Student: The target is a DUF6678 family protein from the Rhizobium/Agrobacterium group, possibly just one domain of it.

Its sequence: MFYIGGINDDLRTEIHNALTERGLTSHMNDTKWYKLCTAIYEEMPFPPSYWHKDVLDDAEEPEDPQSVGSSYGDWARTPEASLGLHIEWLKVDPRYAHHRGQLIPPRIEDCSAQFRDILIRLNIPFTEEEHLFVIHGHSVGVELPRHVKTPA

The starting minibinder: MKTKEEIVEEIIKLLKKLIEKNKKLLEPYFSDEQLKEIVKKAEEQFKKFSKKQLNKILYFLLYIEEENKKDGELSKSHLKFFVFMLKEILNN

Predicted complex (target, then binder):
């Protein structure tokens, strides 16, 4: 069994119990998270910013896409990696605004195509909503639509 | 267990260590003056982050440190992301 995110046995049991109680179906496992993190390091020019909801969170946290905090990559591949069994869903923005000063508009580097190719290659189900990729570690139901773009 | 202040303190200590250890690799990207500014700005910026964001940064730095414990230099991919983080700090 691959251990990720500093999750001890008690916490892992609590997560599994919550998944069962809520009737959630798993679409990611620790191996897929590890492979995704590996691909990000090797193939992406920057660590994509993201925010997430954990299985055990009581309520969805306020969205905080702050580029400084949310774009500091932790797509780490160590046993202490932050992405694993505890992740209910992950929202990823594969764009980065290159800040050039307060009076100059940022330059946008959009790596959506690279990120999409990684997800498809790893057989990771996802949806796209304009600029955001949504990856469900777990979700309600037995099937998750794959590679679906939301109409504008 | 740990307070935000304790996490930030650990992050800054580790950041300083990693900058010094990889100074030769960082020279094409940052002057000595810029590296000192990065450490100062990091402490100011990270105080404003949530514990969740701080843990992400800490896990990343610990990952970089594990690579540095090997004989040899950081890989191109690890250096790339470390440089990206340092640029982010400097520019904000």
């Amino acid at each position: 069994m691959f251990y990720i995110g500093g999750i001890n046995d008690d916490l892992r049991t609590e997560i599994h119990n919550a998944l069962t109680e809520r009737g959630l179906t798993s679409h990611m496992n620790d191996t897929k998270w590890y492979k995704l993190c590996t691909a990000i390091y090797e193939e992406m020019p920057f660590p994509p910013s993201y925010w997430h909801k954990d299985v055990l969170d009581d309520a969805e946290e306020p969205e905080d896409p702050q580029s400084v905090g949310s774009s500091y990559g932790d797509w780490a591949r160590t046993p202490e990696a932050s992405l694993g069994l505890h992740i209910e869903w992950l929202k990823v923005d594969p764009r980065y605004a290159h800040h050039r000063g307060q009076l100059i508009p940022p330059r946008i580097e959009d790596c959506s195509a690279q990120f999409r190719d990684i997800l498809i290659r790893l057989n990771i189900p996802f949806t796209e909503e304009e600029h955001l990729f949504v990856i469900h570690g777990h979700s309600v139901g037995v099937e998750l639509p794959r590679h679906v773009k939301t109409p504008a | 267990m740990k307070t935000k202040e304790e996490i930030v303190e650990e992050i800054i200590k580790l950041l300083k260590k990693l900058i010094e250890k990889n100074k030769k690799l960082l020279e094409p990207y940052f002057s000595d003056e810029q590296l000192k500014e990065i450490v100062k700005k990091a402490e100011e910026q990270f105080k404003k982050f949530s514990k969740k964001q701080l843990n992400k940064i800490l896990y990343f730095l610990l990952y970089i440190e594990e690579e540095n414990k090997k004989d040899g230099e950081l890989s191109k991919s690890h250096l790339k992301f470390f440089v990206f983080m340092l640029k982010e700090i400097l520019n904000n």

Where do they meet?

Tutor: The site includes the target's Tyr41 and the loop after it, through Phe46 and Pro47, another loop bearing Tyr72 and Asp74, and strand residues Tyr50, His52 and Tyr96. The binder faces it mainly with its third and fourth helices. All structures and outcomes here are computed, and none is measured experimentally.

Student: Each variant is compared with the parent, the best design so far. What happens with phenylalanine in place of Met85, which rests against the target's Tyr72 from the binder's fourth helix?

Tutor: The modelled interface improves, and this variant becomes the parent. Phe85 meets the same tyrosine, and although a few contacts elsewhere lapse, an aromatic ring probably suits that partner better than a flexible chain does.

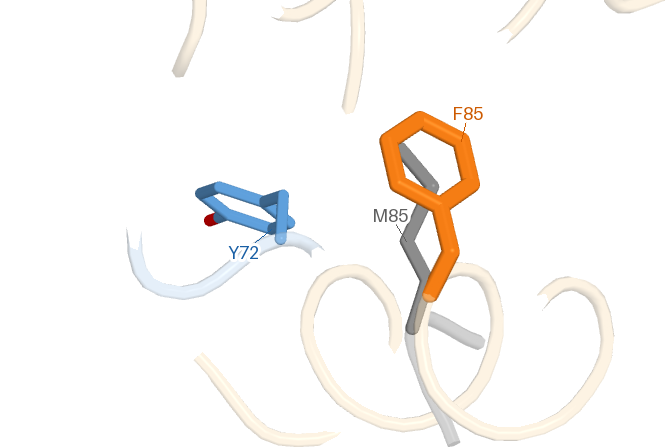
Phenylalanine in place of Met85 beside Tyr72, with the old side chain gray, the new one orange and target residues blue. Each close-up shows one of several predicted models, with close polar atoms joined by dashes; the text counts only contacts that most of the models share.

Student: Take serine in place of Lys52, methionine in place of Lys56, isoleucine in place of Glu88 and lysine in place of Ile89. On the target, Lys56 hydrogen-bonds to Tyr50 and His52 and forms a salt bridge with Asp74, while Glu88 touches Tyr72 and bonds to Tyr96. The other two make only glancing contact.

Tutor: The modelled interface deteriorates sharply, leaving no reliable placement for the binder. Losing the polar bonds at 56 and 88 could be responsible, but the replacements cannot be judged separately.

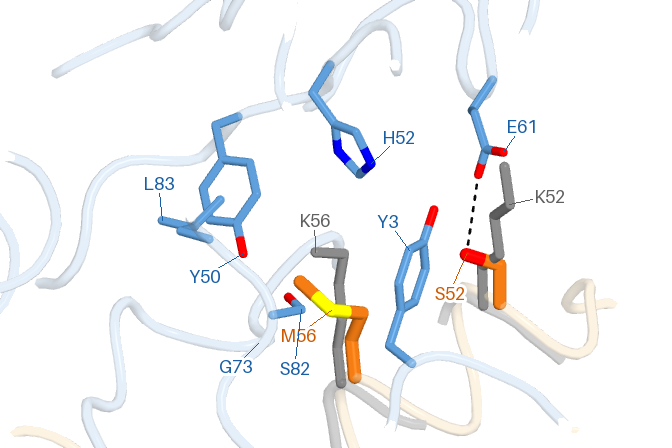
Methionine in place of Lys56 and serine in place of Lys52, with target residues including Tyr50, His52 and Glu61.

Student: And lysine in place of Phe84, whose ring lies against the target's Phe46, Pro47 and Tyr96?

Tutor: That brings a large deterioration. Of those partners, lysine keeps only Tyr96. A charged, flexible side chain is probably a poor cover for this largely nonpolar patch.

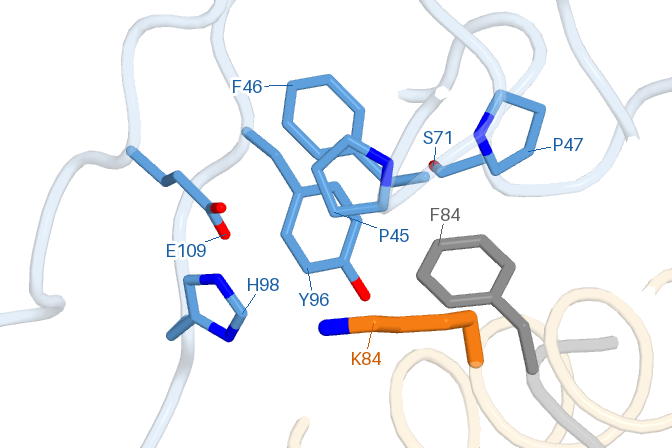
Lysine in place of Phe84, near the target's Phe46, Pro47 and Tyr96.

Student: What about arginine in place of Gln53, tryptophan in place of Phe81, isoleucine in place of Phe84 and glutamine in place of Glu88? Gln53 grazes the target's Ser67 and Val68, Phe81 sits against its Ile40, Tyr41, Phe46 and Pro47, and the others have the partners just described.

Tutor: The modelled interface deteriorates so far that the binder's position becomes uncertain. Reshaping two neighbouring aromatic residues may spoil the fit around the target's Pro47, though any of the replacements could contribute.

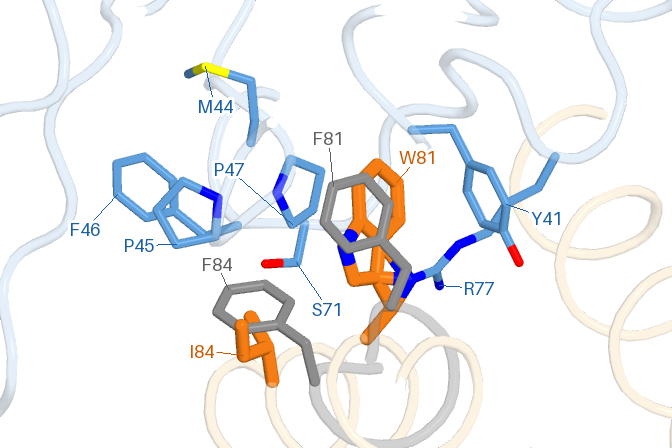
Tryptophan in place of Phe81 and isoleucine in place of Phe84, near the target's Tyr41, Phe46 and Pro47.

Student: Suppose the only replacement is leucine in place of Gln53, that lightly engaged residue on the third helix.

Tutor: The modelled interface deteriorates. Leu53 touches the target's Ser67, and their backbones form a hydrogen bond, but the binder's Glu88 trades the target's Tyr96 for Ser71. A slight repositioning may cost more than the local contact gains.

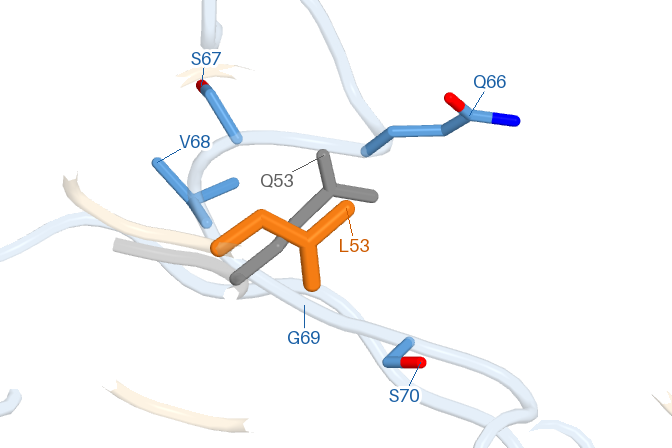
Leucine in place of Gln53, beside the target's Gln66, Ser67 and Val68.

Student: Consider glycine in place of Tyr59, tyrosine in place of Ser77, tryptophan in place of Phe81 and glutamine in place of Glu88. In the parent, Tyr59 touches the target's Ile4 and Gly5 and bonds to the backbone there, while Ser77 skims its Tyr41 and Glu42. Phe81 and Glu88 sit as before.

Tutor: Here the deterioration is severe, and the binder shifts. Gly59 and Tyr77 make little contact, Trp81 bonds to the backbone of the target's Tyr41, and Gln88 keeps glutamate's partners. Glycine removes a side chain and tends to weaken helices, which may contribute.

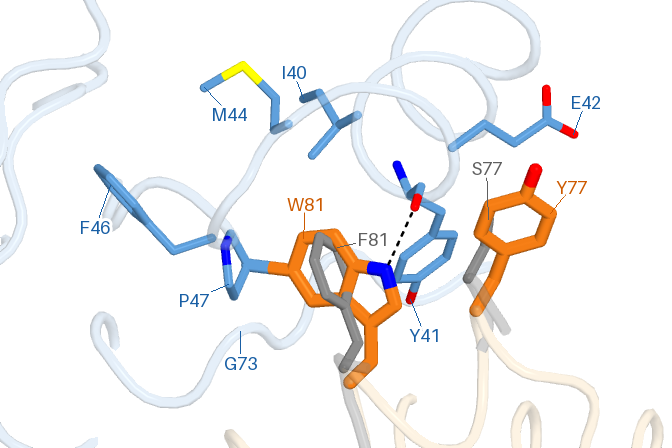
Tryptophan in place of Phe81 and tyrosine in place of Ser77, near the target's Tyr41, Glu42 and Pro47.

Student: How about lysine in place of Gln53, aspartate in place of Tyr63, aspartate in place of Ser77 and alanine in place of Leu90? Tyr63 leans on the target's Tyr41 and Ala76, Gln53 and Ser77 are marginal, and Leu90 has no lasting target contact.

Tutor: With these the modelled interface deteriorates. Lys53 bonds to the backbone of the target's Val68, Asp63 bonds to its Tyr41, and Asp77 touches that tyrosine too. Perhaps these gains cannot offset exchanging a broad ring for a small charged group, but no replacement is isolated.

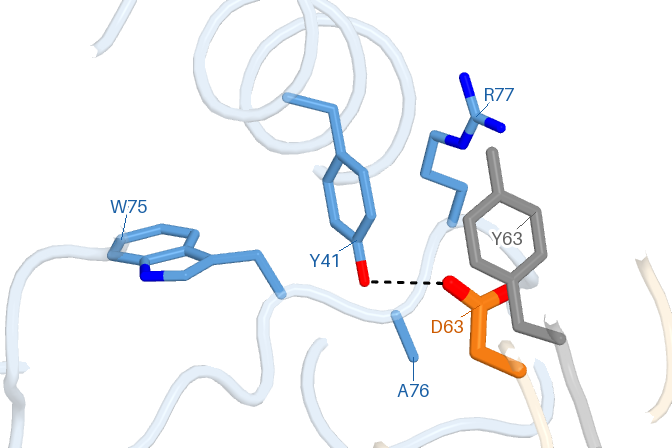
Aspartate in place of Tyr63, near the target's Tyr41, Ala76 and Arg77.

Student: What does phenylalanine in place of Lys56 do, given the lysine's bonds to the target's Tyr50, His52 and Asp74?

Tutor: It makes the modelled interface deteriorate. The ring reaches His52 and Asp74 but offers neither hydrogen bonds nor a salt bridge. This spot seems to prefer a positively charged donor.

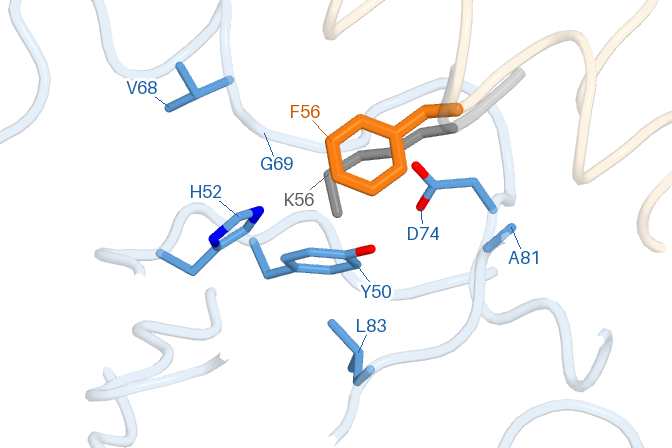
Phenylalanine in place of Lys56, near the target's Tyr50, His52 and Asp74.

Student: And glycine in place of Phe81, the ring against the target's Ile40, Tyr41, Phe46 and Pro47?

Tutor: The modelled interface deteriorates drastically, and no dependable binding arrangement emerges. Glycine presumably leaves a gap and may also loosen the fourth helix.

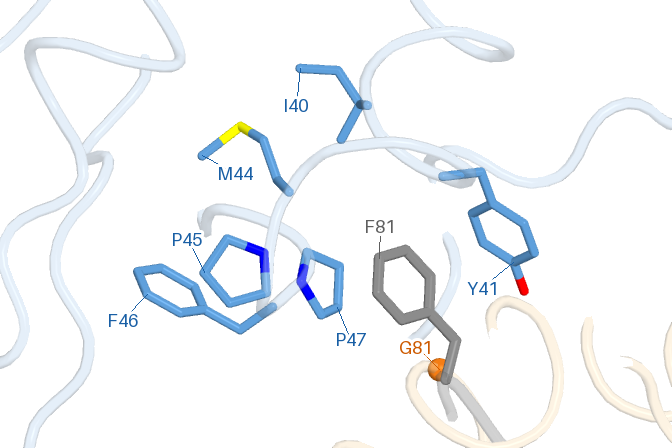
Glycine in place of Phe81, with the target's Ile40, Tyr41, Phe46 and Pro47.

Student: Leucine in place of Phe84 keeps a nonpolar side chain facing the target's Phe46, Pro47 and Tyr96. How does that fare?

Tutor: It deteriorates, though less than with lysine. Leucine retains Phe46 and Tyr96 but loses Pro47. Nonpolar character apparently helps, while a flat ring spans the patch better.

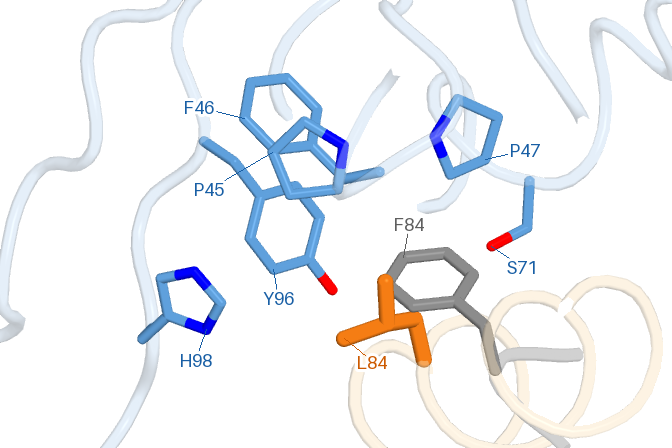
Leucine in place of Phe84, near the target's Phe46, Pro47 and Tyr96.

Student: What about tryptophan in place of Phe81 on its own, at that site beside the target's Tyr41 and Pro47?

Tutor: The modelled interface deteriorates. Tryptophan keeps phenylalanine's partners, reaches the target's Trp75 and bonds to the backbone of its Tyr41. Those contacts do not explain the loss, although the larger ring may be awkward to accommodate.

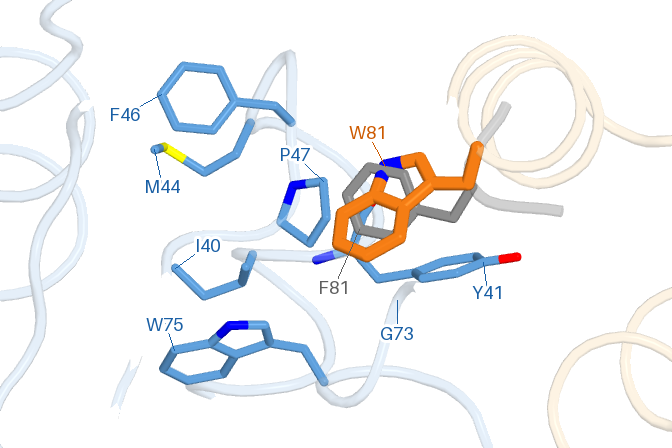
Tryptophan in place of Phe81, near the target's Tyr41, Pro47 and Trp75.

Student: And leucine in place of Phe85, which lies against the target's Tyr72?

Tutor: A steep deterioration follows, even though leucine still touches Tyr72. Since phenylalanine outperforms both methionine and leucine, ring-to-ring packing probably matters here.

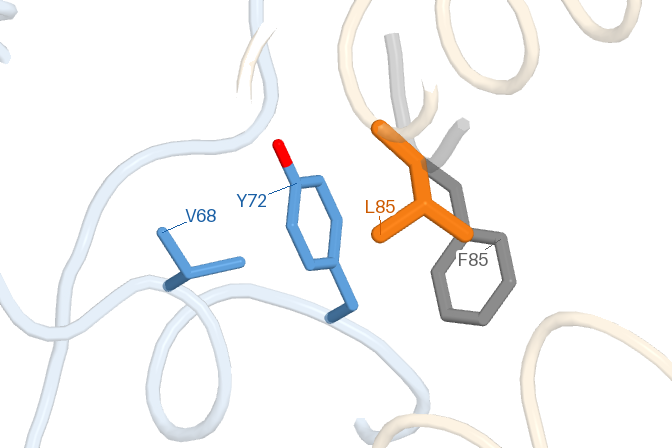
Leucine in place of Phe85, with the target's Val68 and Tyr72.

Student: Take glutamate in place of Gln53, methionine in place of Ile57, phenylalanine in place of Tyr59 and leucine in place of Phe85. Ile57 and Phe85 meet the target's Tyr72, Tyr59 lies by its Ile4 and Gly5, and Gln53 brushes its Ser67 and Val68.

Tutor: The modelled interface deteriorates greatly and the binder moves. Met57 and Leu85 stay on Tyr72, Glu53 makes little contact, and Phe59 meets the target's Phe2, Glu80 and Ser82. Leu85 is very costly alone, so it may account for much of this.

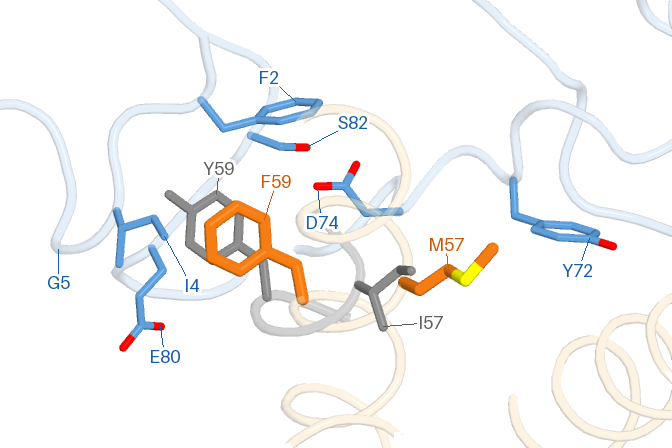
Phenylalanine in place of Tyr59 and methionine in place of Ile57, with target residues including Phe2, Tyr72 and Glu80.

Student: What comes of aspartate in place of Phe60, which covers the target's Gly73 and Asp74 from the third helix?

Tutor: The deterioration is large, with no trustworthy position predicted for the binder. The replacement removes a broad packing surface and puts a negative charge near Asp74, and both probably hurt.

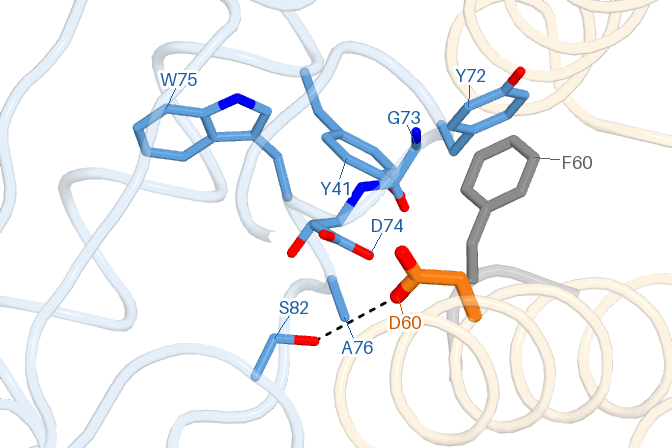
Aspartate in place of Phe60, near the target's Tyr41, Gly73 and Asp74.

Student: And asparagine in place of Phe81, facing the target's Ile40, Tyr41, Phe46 and Pro47?

Tutor: The modelled interface improves, making this the new parent. Asn81 keeps only Tyr41, touching it and bonding to its backbone. The binder's Phe60 and Ser77 now also settle against that tyrosine, though Glu88 loses the target's Tyr96. Tryptophan makes a backbone bond too, so the bond alone is no explanation. A compact side chain may let its neighbours close in while still supplying contact that glycine cannot.

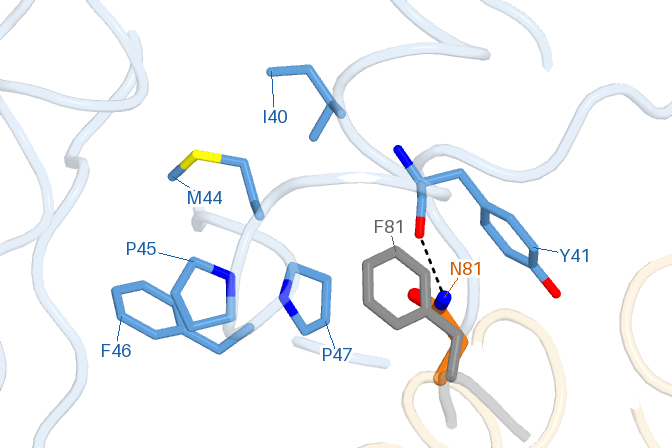
Asparagine in place of Phe81, with the target's Ile40, Tyr41, Phe46 and Pro47.

Student: What about methionine in place of Phe49, arginine in place of Lys56, valine in place of Ser77 and asparagine in place of Glu88? In this parent, loop residue Phe49 touches the target's Tyr72, Lys56 pairs with its Asp74, Ser77 meets its Tyr41 and Glu42, and Glu88 its Ser71 and Tyr72.

Tutor: Together they improve the modelled interface, and all are kept. Met49 and Val77 retain the same partners. Arg56 gives up the salt bridge but bonds to the target's Tyr50 and His52. Asn88 bonds to the target's Tyr96 and to the backbone of its Ser71 and Tyr72. These hydrogen bonds are a plausible reason, but the credit belongs to the group.

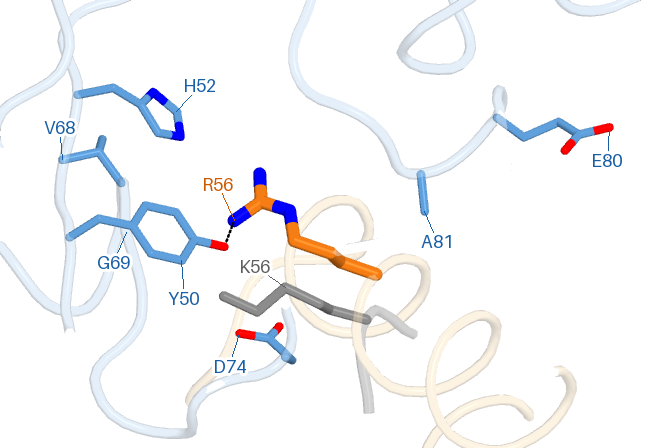
Arginine in place of Lys56, near the target's Tyr50, His52 and Asp74.

Student: Which design comes out best overall?

Tutor: That last variant, carrying Met49, Arg56, Val77, Asn81, Phe85 and Asn88. Its modelled interface is confidently predicted and greatly improved over the start.

Its sequence: MKTKEEIVEEIIKLLKKLIEKNKKLLEPYFSDEQLKEIVKKAEEQFKKMSKKQLNRILYFLLYIEEENKKDGELSKVHLKNFVFFLKNILNN

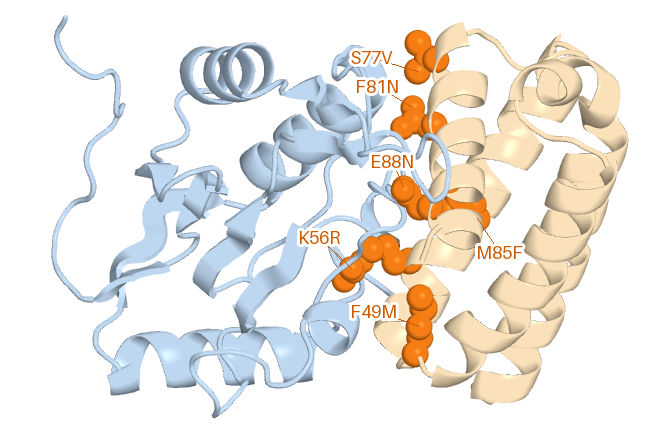
The final complex, with the target pale blue, the binder pale orange and side chains that differ from the start as orange spheres.

Student: So what does this target want from a binder?

Tutor: The predictions favor phenylalanine at three binder positions: 60, over the target's Asp74 and Tyr41; 84, across its Phe46, Pro47 and Tyr96; and 85, against its Tyr72. Position 81 does best with compact asparagine bonding to the backbone of the target's Tyr41. Position 56 suits a long, positively charged donor reaching the target's Tyr50 and His52. Asparagine at 88, valine at 77 and methionine at 49 have support only as part of a group, and the case for keeping Tyr59 and Tyr63 is similarly indirect.

The predictions argue against aspartate at 60, lysine at 84, leucine at 53, 84 or 85, phenylalanine at 56, and glycine or tryptophan at 81. Extra contacts alone do not guarantee a better modelled interface.